The target is a DUF427 domain-containing protein from an unclassified Acinetobacter.

Target sequence: MYSKDYFIKTDERNTPVTIIRDGGIWGAACIHRVYINNKKVFALKPNERATVYLSPQEYEIKVDLAASSFCPYSQVEEMINLEPNSQHTYRIASTLSVNEALQLIKVN

Starting nanobody, numbered sequentially along the chain: EVKLVESGGGLVQPGGSLRLSCAASGSDSSIDYYGWYRQTPGKQRDLVADILEDGIAGYGDSVKGRFTISRDNTKNTVYLQMNSLKPEDTAVYYCYGWLGFLGEYWGQGTQVTVSS

Modelled complex:
């Protein structure tokens, strides 16, 4: 079940984090699921993005590819530290590596 | 709200056939991806077969050549034709549908039992 709590800006959760799925080589059937502290939050098609609002603290961001006939399972995890009064943007990029098909790349 | 309802499960003898159906309701858009998964007690759900909106299909190794997935986009329905059934195909079969952003859905499951 997807958590919807993070899409509404609050006094406590006021730090925007935007996650962008690159166009990449994987099609729309290769589901890119995004987790924040192990909670499933949203999934992205190619070139889609979403913005969540978090407290200024440390979080684990995970992205995985659901195991399917159209893409191998893969995941990437990054610890991010959010400073007060900041904004953060990450790209989910595809690679050709058999061991690490995904990267999270900070844009700003 | 999208809801997936499976049907067509039951008891069948080895070598027999069953056809599962999964009807999606409550969606204005066609489902991008359907999957059939199966689960035995105490184990994780395993992919059986999946299919894209344009009909491109994939299969797990243990069912290739015996099972066929298909879809009817006008009825928002996915099917699993199961032929040459074996006792090891006994499981609860779940329909899975994906519609993007927050649109991941599972059915409640239908029991398939292959027993002499």
């Amino acid at each position: 079940m997807y958590s919807k709590d993070y899409f509404i800006k609050t006094d406590e959760r006021n730090t925007p984090v935007t996650i962008i799925r690159d166009g990449g080589i994987w099609g729309a059937a290769c589901i890119h699921r995004v987790y924040i502290n192990n909670k499933k939050v949203f999934a992205l098609k190619p070139n889609e993005r979403a913005t969540v609002y978090l407290s200024p603290q440390e979080y684990e961001i995970k992205v995985d590819l659901a195991a399917s006939s159209f893409c191998p399972y893969s995941q990437v995890e990054e610890m991010i530290n959010l400073e007060p009064n900041s904004q953060h943007t990450y790209r989910i990029a595809s690679t050709l590596s058999v061991n690490e098909a995904l990267q999270l790349i900070k844009v700003n | 709200e999208v809801k997936l309802v499976e049907s067509g499960g039951g008891l069948v003898q080895p070598g027999g056939s069953l056809r599962l159906s999964c009807a999606a309701s409550g969606s204005d858009s066609s489902i991008d991806y359907y999957g059939w998964y199966r689960q035995t007690p105490g184990k994780q759900r395993d992919l059986v077969a999946d299919i894209l909106e344009d009909g491109i299909a994939g299969y797990g190794d243990s069912v290739k050549g015996r099972f066929t997935i298909s879809r009817d986009n006008t009825k928002n329905t996915v099917y699993l034709q199961m032929n040459s059934l074996k006792p090891e195909d006994t499981a609860v079969y779940y329909c899975y549908g994906w519609l993007g952003f927050l649109g991941e859905y599972w059915g409640q499951g239908t029991q398939v039992t292959v027993s002499s």

Every structure and outcome here comes from computation, and none from a binding measurement.

## Mutant 1: F101→Y

Does F101→Y, in the binder's CDR3, reduce affinity for the target?

Prediction: Yes, it reduces it. In the starting design, our first template, F101 nestles among the target's F7, F42, L44 and A50, and its backbone hydrogen-bonds to that of A43. With tyrosine, the complex can't be modelled with confidence. The added hydroxyl probably suits this hydrophobic patch poorly.

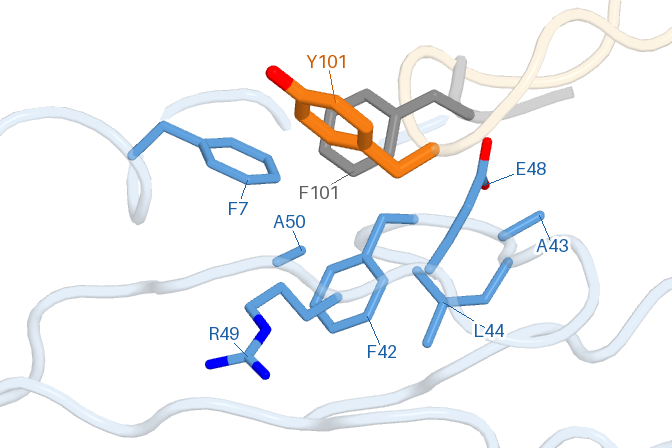
F101→Y near F7, F42, L44 and A50, with the old side chain in gray, the new one in orange and target residues in blue. Dashes in these pictures mark polar contacts in a single prediction; a bond that most other predictions lack is treated as absent in the text.

## Mutant 2: D50→E

After D50→E in CDR2, does binding go down?

Prediction: Yes, it goes down. The binder's D50 hydrogen-bonds to both the backbone and side chain of the target's S69 and rests against F70. Glutamate keeps the charge but gives no reliable binding arrangement. Hydrogen bonds need close geometric matching, and one extra carbon may make the side chain overshoot.

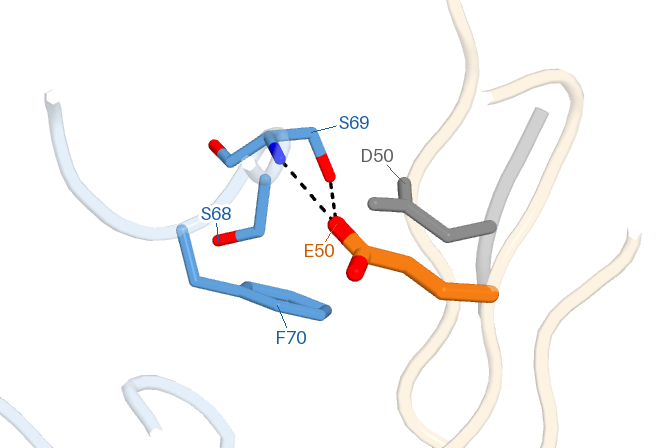
D50→E beside target residues S68, S69 and F70.

## Mutant 3: Y96→D

Is Y96→D likely to improve, impair or maintain binding?

Prediction: Likely impairs. Y96, at the base of the binder's CDR3, leans on the target's I31. The aspartate mutant's placement is uncertain, but a short, charged side chain is plausibly a poor substitute for a ring next to isoleucine.

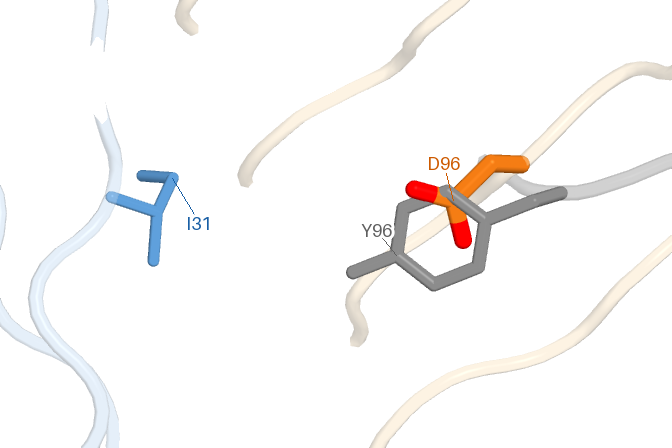
Y96→D beside the target's I31.

## Mutant 4: E104→W

Does E104→W in CDR3 weaken the binder's hold on the target?

Prediction: Yes, it weakens it. The binder's E104 touches the target's Y2 and forms a salt bridge with K40. Tryptophan yields no dependable model of the complex. It cannot form that salt bridge, and its bulk may add to the trouble.

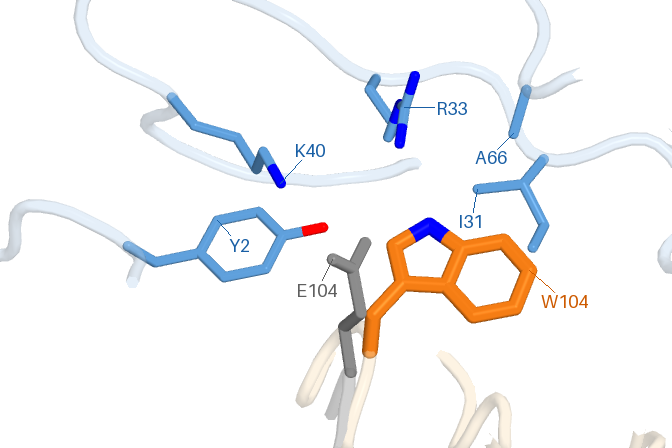
E104→W laid onto the template's pose, near target residues Y2, R33 and K40.

## Mutant 5: E104→F

With E104→F instead, does binding drop?

Prediction: Yes, it drops. Phenylalanine is smaller than tryptophan, yet the docking is again uncertain. Both rings remove the negative charge facing the target's K40, which suggests that extra hydrophobic surface does not repay the loss of that pairing.

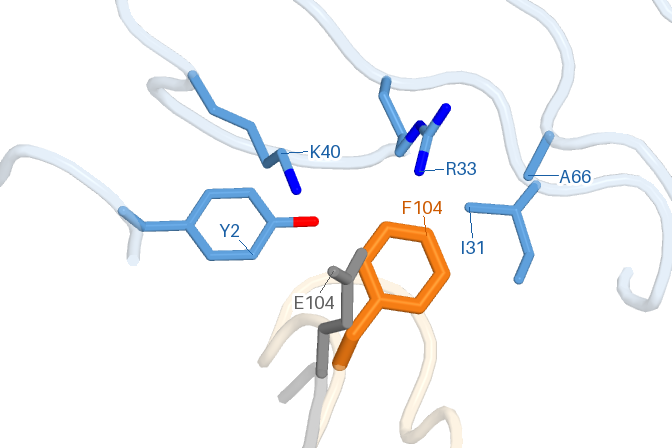
E104→F overlaid on the template's pose, with target residues Y2, R33 and K40.

## Mutant 6: I51→F

Should we expect I51→F in CDR2 to help, hurt or preserve binding?

Prediction: It likely hurts. The binder's I51 has no consistent contact with the target, and the mutant has no well-defined placement, so contacts don't explain this result. A bulkier residue might disturb its binder neighbours D50 and L52, which both touch the target's F70.

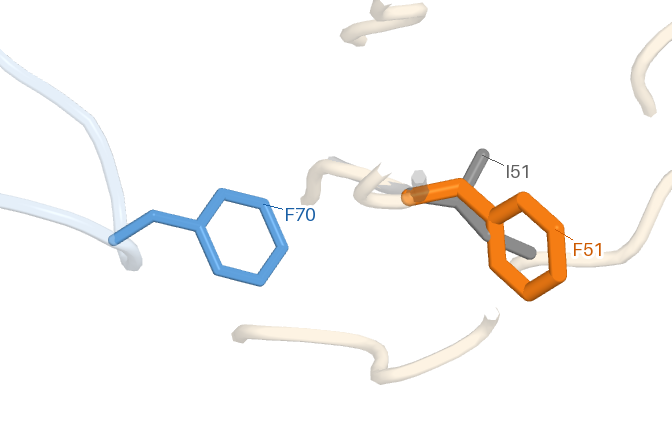
I51→F laid onto the template's pose, with the target's F70.

## Mutant 7: L52→M

Does L52→M in CDR2 lower affinity?

Prediction: No, it leaves it about as it is. The binder's L52 lies against the target's A29 and F70. Flexible methionine keeps both and also reaches A28, while elsewhere the binder's F101 loses touch with the target's L44. The extra reach brings no clear benefit, and the starting design remains the template.

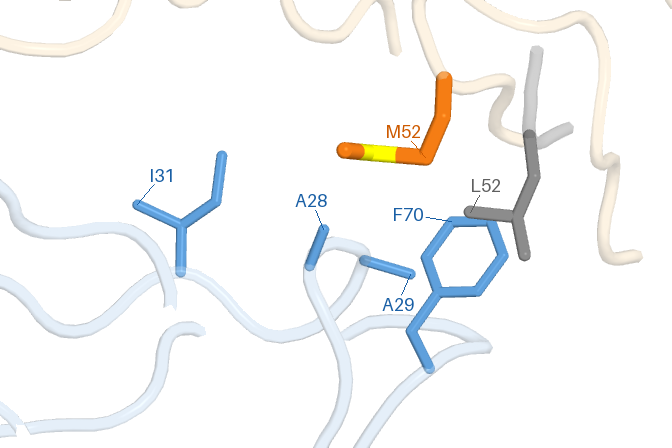
L52→M among target residues A28, A29, I31 and F70.

## Mutant 8: L102→W

After L102→W in CDR3, does binding fall?

Prediction: No, it rises instead. The binder's L102 touches only the target's K4. Tryptophan keeps that contact, spreads across Y2, F7 and F42, and hydrogen-bonds to the backbone of V41. A broad ring with an NH donor seems well matched to aromatic neighbours beside a strand backbone.

The binder's framework residue Y37 loses its hydrogen bond to the target's A67 backbone, apparently an affordable cost. This mutant becomes the template.

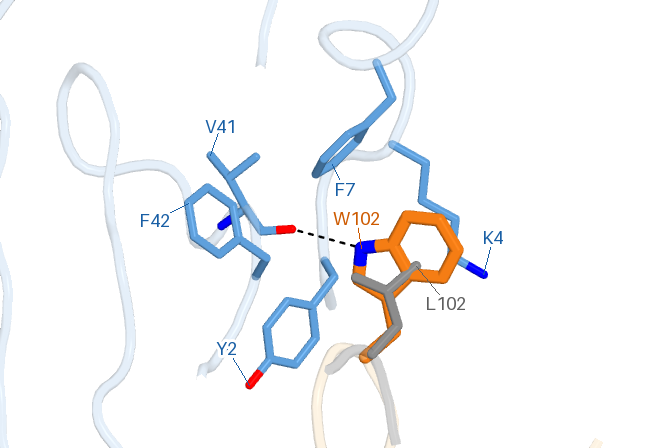
L102→W among target residues Y2, K4, F7, V41 and F42.

## Mutant 9: F101→H

Is F101→H likely to strengthen, weaken or maintain binding?

Prediction: Likely weakens, by a lot. The template's F101 still sits against the target's F7, F42, L44 and A50, whereas the histidine mutant can't be placed reliably. Histidine is aromatic but smaller and more polar, so a ring alone is apparently not enough.

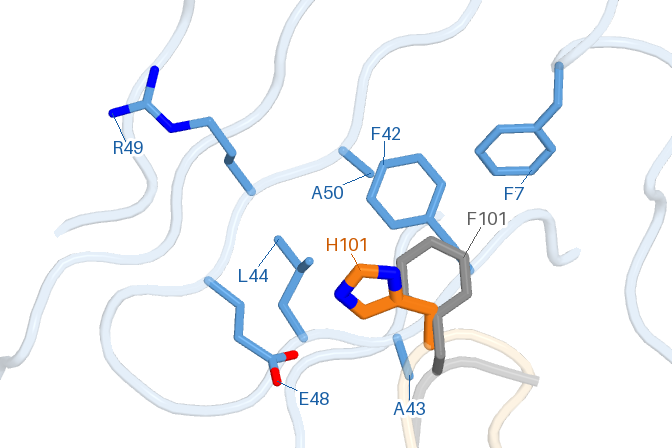
F101→H near target residues F7, F42, L44 and A50.

## Mutant 10: F101→E

Does F101→E reduce affinity?

Prediction: Yes, sharply. No trustworthy complex emerges. Glutamate would bring a charge into the hydrophobic patch around the target's F42 and L44, where shedding water is costly. Together with tyrosine and histidine, it suggests that polar groups are unwelcome here.

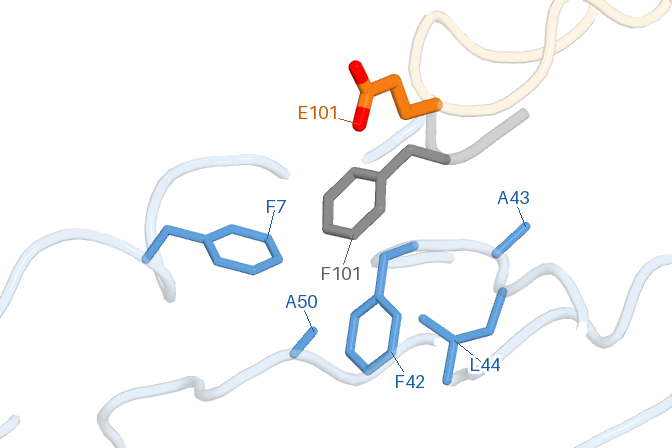
F101→E overlaid on the template's pose, near target residues F7, F42, L44 and A50.

## Mutant 11: L52→S

After L52→S, does binding go down?

Prediction: No, it stays roughly level. Serine gives up leucine's contact with the target's A29 but still touches F70, and the binder's Y96 regains a contact with the target's I31. Position 52 does not seem to need a large hydrophobic side chain. The template keeps leucine.

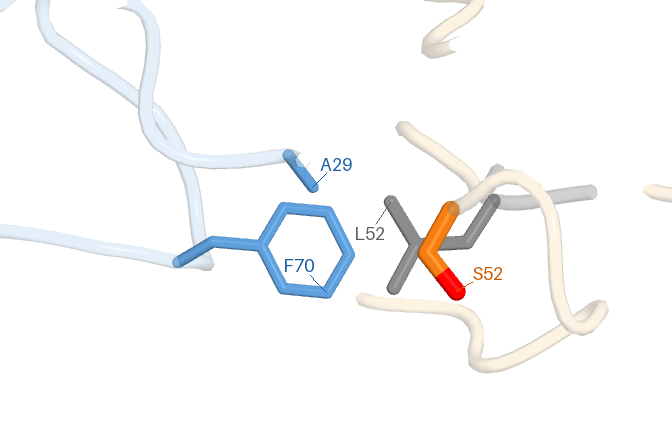
L52→S beside target residues A29 and F70.

## Mutant 12: Y33→M

Will Y33→M in CDR1 improve, impair or maintain binding?

Prediction: Likely impairs, and severely. In this template, the binder's Y33 lies against the target's S68 and F70. With methionine, the binding mode is unresolved. A flexible chain probably cannot stand in for a flat, rigid ring against this loop.

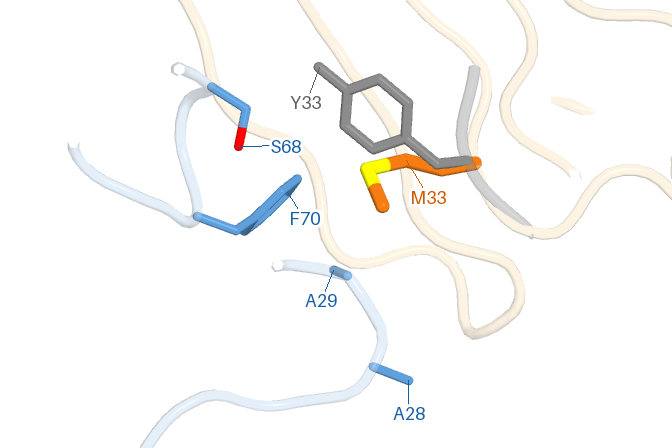
Y33→M laid onto the template's pose, near target residues A29, S68 and F70.

## Mutant 13: Y33→G

Does Y33→G cost the binder affinity?

Prediction: Yes, a great deal. Glycine removes the side chain that meets the target's S68 and F70, and the complex is again poorly defined. The change likely leaves a gap and may also loosen the CDR1 backbone.

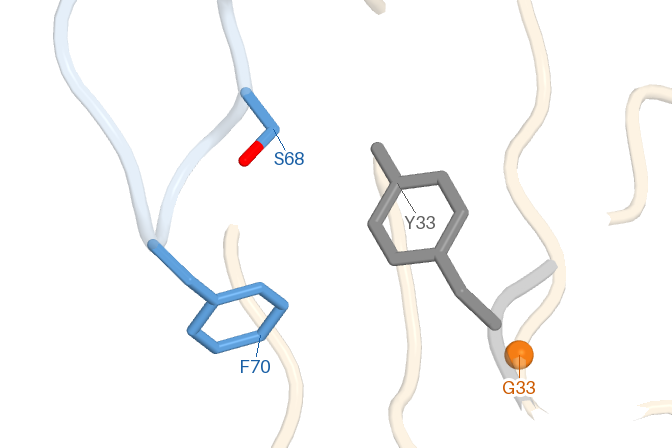
Y33→G overlaid on the template's pose, with target residues S68 and F70.

## Mutant 14: W102→R

Once W102→R is made, does binding decline?

Prediction: Yes, it declines. The binder's W102 covers the target's Y2, K4, F7 and F42 and hydrogen-bonds to the V41 backbone. The arginine mutant has no convincing placement. Arginine can donate hydrogen bonds too, but it lacks the broad aromatic face and would put a positive charge near K4.

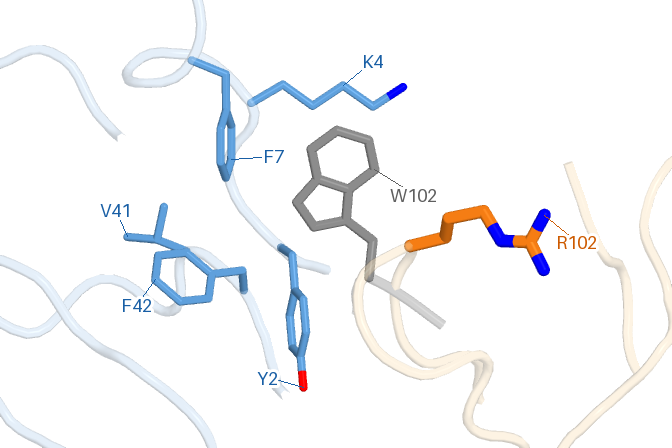
W102→R among target residues Y2, K4, F7, V41 and F42.

## Mutant 15: D32→Y

Is D32→Y in CDR1 likely to improve, impair or maintain binding?

Prediction: Likely improves. The binder's D32 forms a salt bridge with the target's K45, and tyrosine rests against that lysine instead. Exposed salt bridges are often worth little, and lysine's hydrocarbon stem can be a good partner for a ring.

Other shifts may contribute. The binder's Y33 gains a contact with the target's I31, and its framework L47 gains one with S69. Meanwhile, the binder's E104 loses a hydrogen bond to the target's Y2 and a salt bridge to R33. The new template carries Y32 and W102.

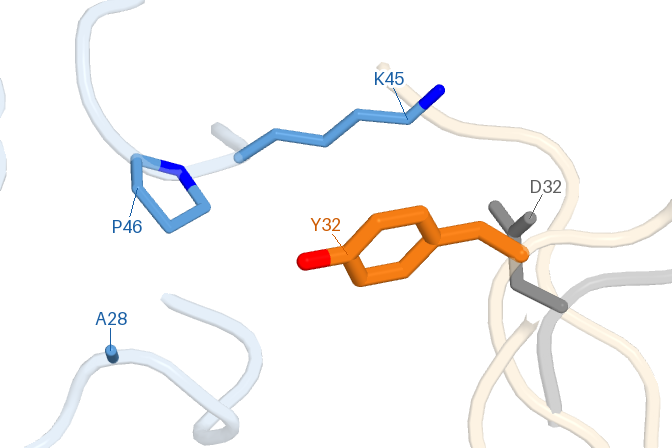
D32→Y near target residues A28, K45 and P46.

## Mutant 16: F101→M

Does F101→M reduce affinity?

Prediction: Yes, it reduces it. Methionine keeps the contacts with the target's F42, L44 and A50, along with the backbone hydrogen bond to A43, but no longer reaches F7. Unlike the more polar replacements, it retains a well-defined interface. The patch seems to accept a nonpolar chain while preferring phenylalanine's fuller fit.

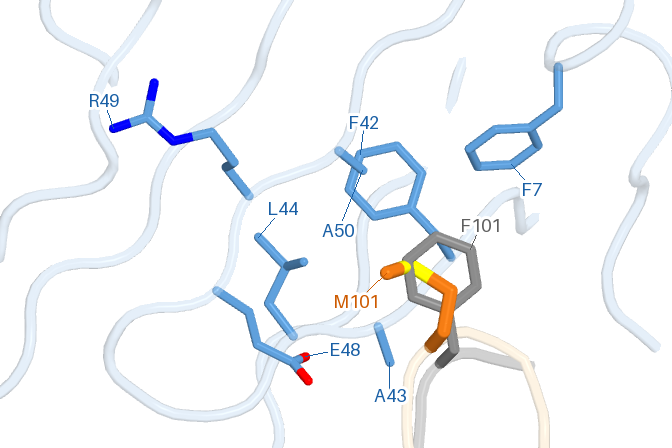
F101→M near target residues F7, F42, L44 and A50.

## Mutant 17: L52→N

After L52→N, is binding any lower?

Prediction: No, it goes up instead. Asparagine keeps the contact with the target's F70 and lets go of A29. Elsewhere, the binder's Y32, Y33 and Y96 pick up the target's A28, A29 and I31 respectively, while its L47 loses touch with S69.

The nearby rings may be settling more favorably. However, serine also touched only F70 and brought no predicted gain on an earlier template, so the residue's own contacts don't explain the difference. N52 joins Y32 and W102 in the template.

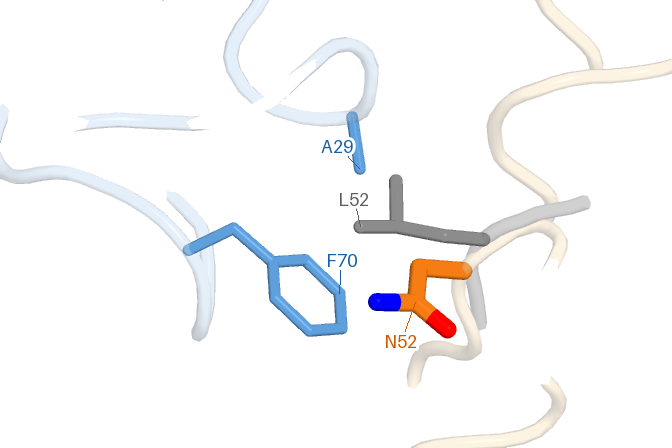
L52→N beside target residues A29 and F70.

## Mutant 18: Y33→W

Should Y33→W help, hurt or preserve binding?

Prediction: It likely hurts, and by a wide margin. The binder's Y33 now fits against the target's A29, S68 and F70, and tryptophan leaves the docking in doubt. With methionine and glycine also faring poorly, the site seems to favor tyrosine's particular size and shape, and perhaps its hydroxyl.

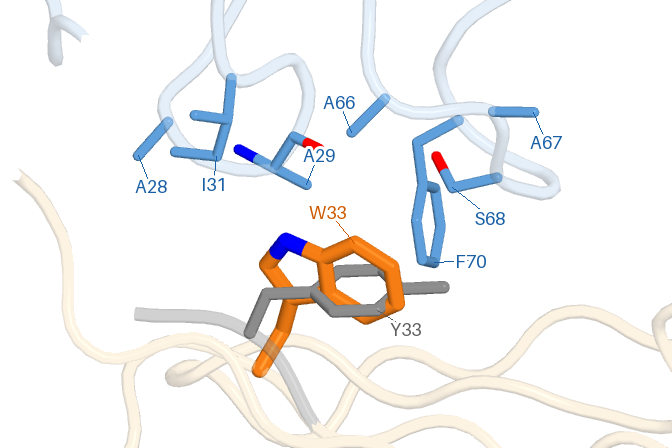
Y33→W laid onto the template's pose, near target residues A29, I31, S68 and F70.

## Mutant 19: L99→N

Does L99→N in CDR3 lower affinity?

Prediction: Yes, greatly. The binder's L99 makes no lasting contact with the target and the mutant can't be docked reliably, so contacts offer no explanation. Leucine may help shape the loop that presents the binder's W98, F101 and W102.

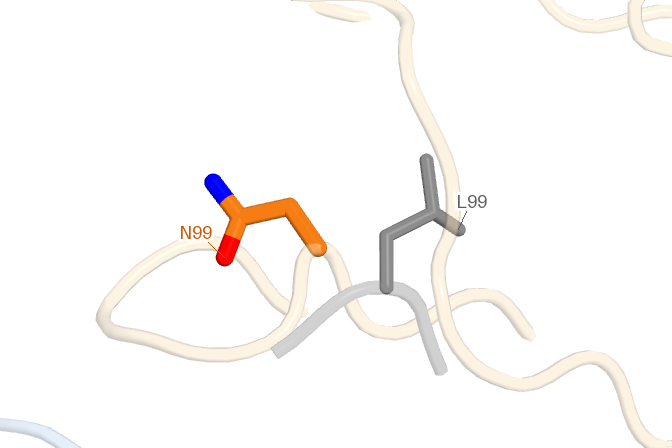
L99→N, with no target residue close enough to be drawn.

## The final design

The best design overall is mutant 17, which combines D32→Y, L52→N and L102→W. It is predicted to bind far better than the starting nanobody, with a confidently modelled interface.

Final sequence: EVKLVESGGGLVQPGGSLRLSCAASGSDSSIYYYGWYRQTPGKQRDLVADINEDGIAGYGDSVKGRFTISRDNTKNTVYLQMNSLKPEDTAVYYCYGWLGFWGEYWGQGTQVTVSS

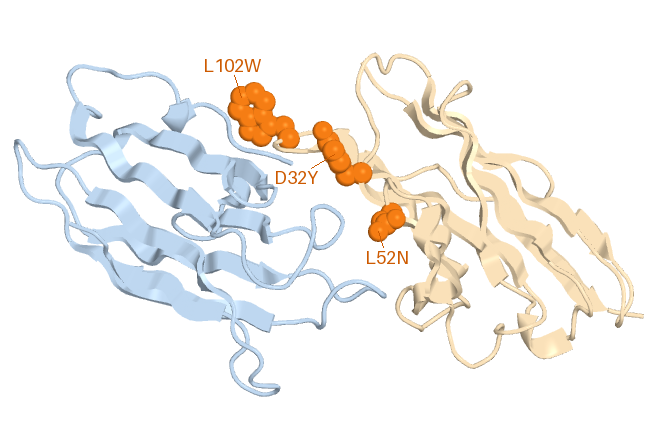
The final complex, with the target in pale blue, the binder in pale orange and side chains that differ from the start as orange spheres.

## What this target wants

The predictions favor aromatic CDR3 residues against the target's strand from K40 to L44 and its surroundings. At binder position 101, that means phenylalanine for the patch of F7, F42, L44 and A50. At 102, it means tryptophan, covering Y2, K4, F7 and F42 and hydrogen-bonding to the V41 backbone. The binder's Y96 and W98 both meet the target's I31, and W98 also spans A43 to K45, though it was never varied.

Along the target's loops, the predictions favor tyrosine at binder position 32, against A28 and K45, and at 33, against A29, S68 and F70. Position 52 is the most tolerant of those tried, with asparagine the only replacement to bring a predicted gain. Two acidic binder residues look worth keeping: D50 for its hydrogen bonds to the target's S69, and E104 for its salt bridge to K40.

The predictions argue against polar groups or a slimmer chain at binder position 101, aspartate at 96, arginine at 102, aromatic rings at 104, a longer acid at 50, and smaller or larger substitutes for Y33. They also favor leaving the binder's I51 and L99 alone, since the change tried at each is predicted to weaken binding even though neither consistently touches the target.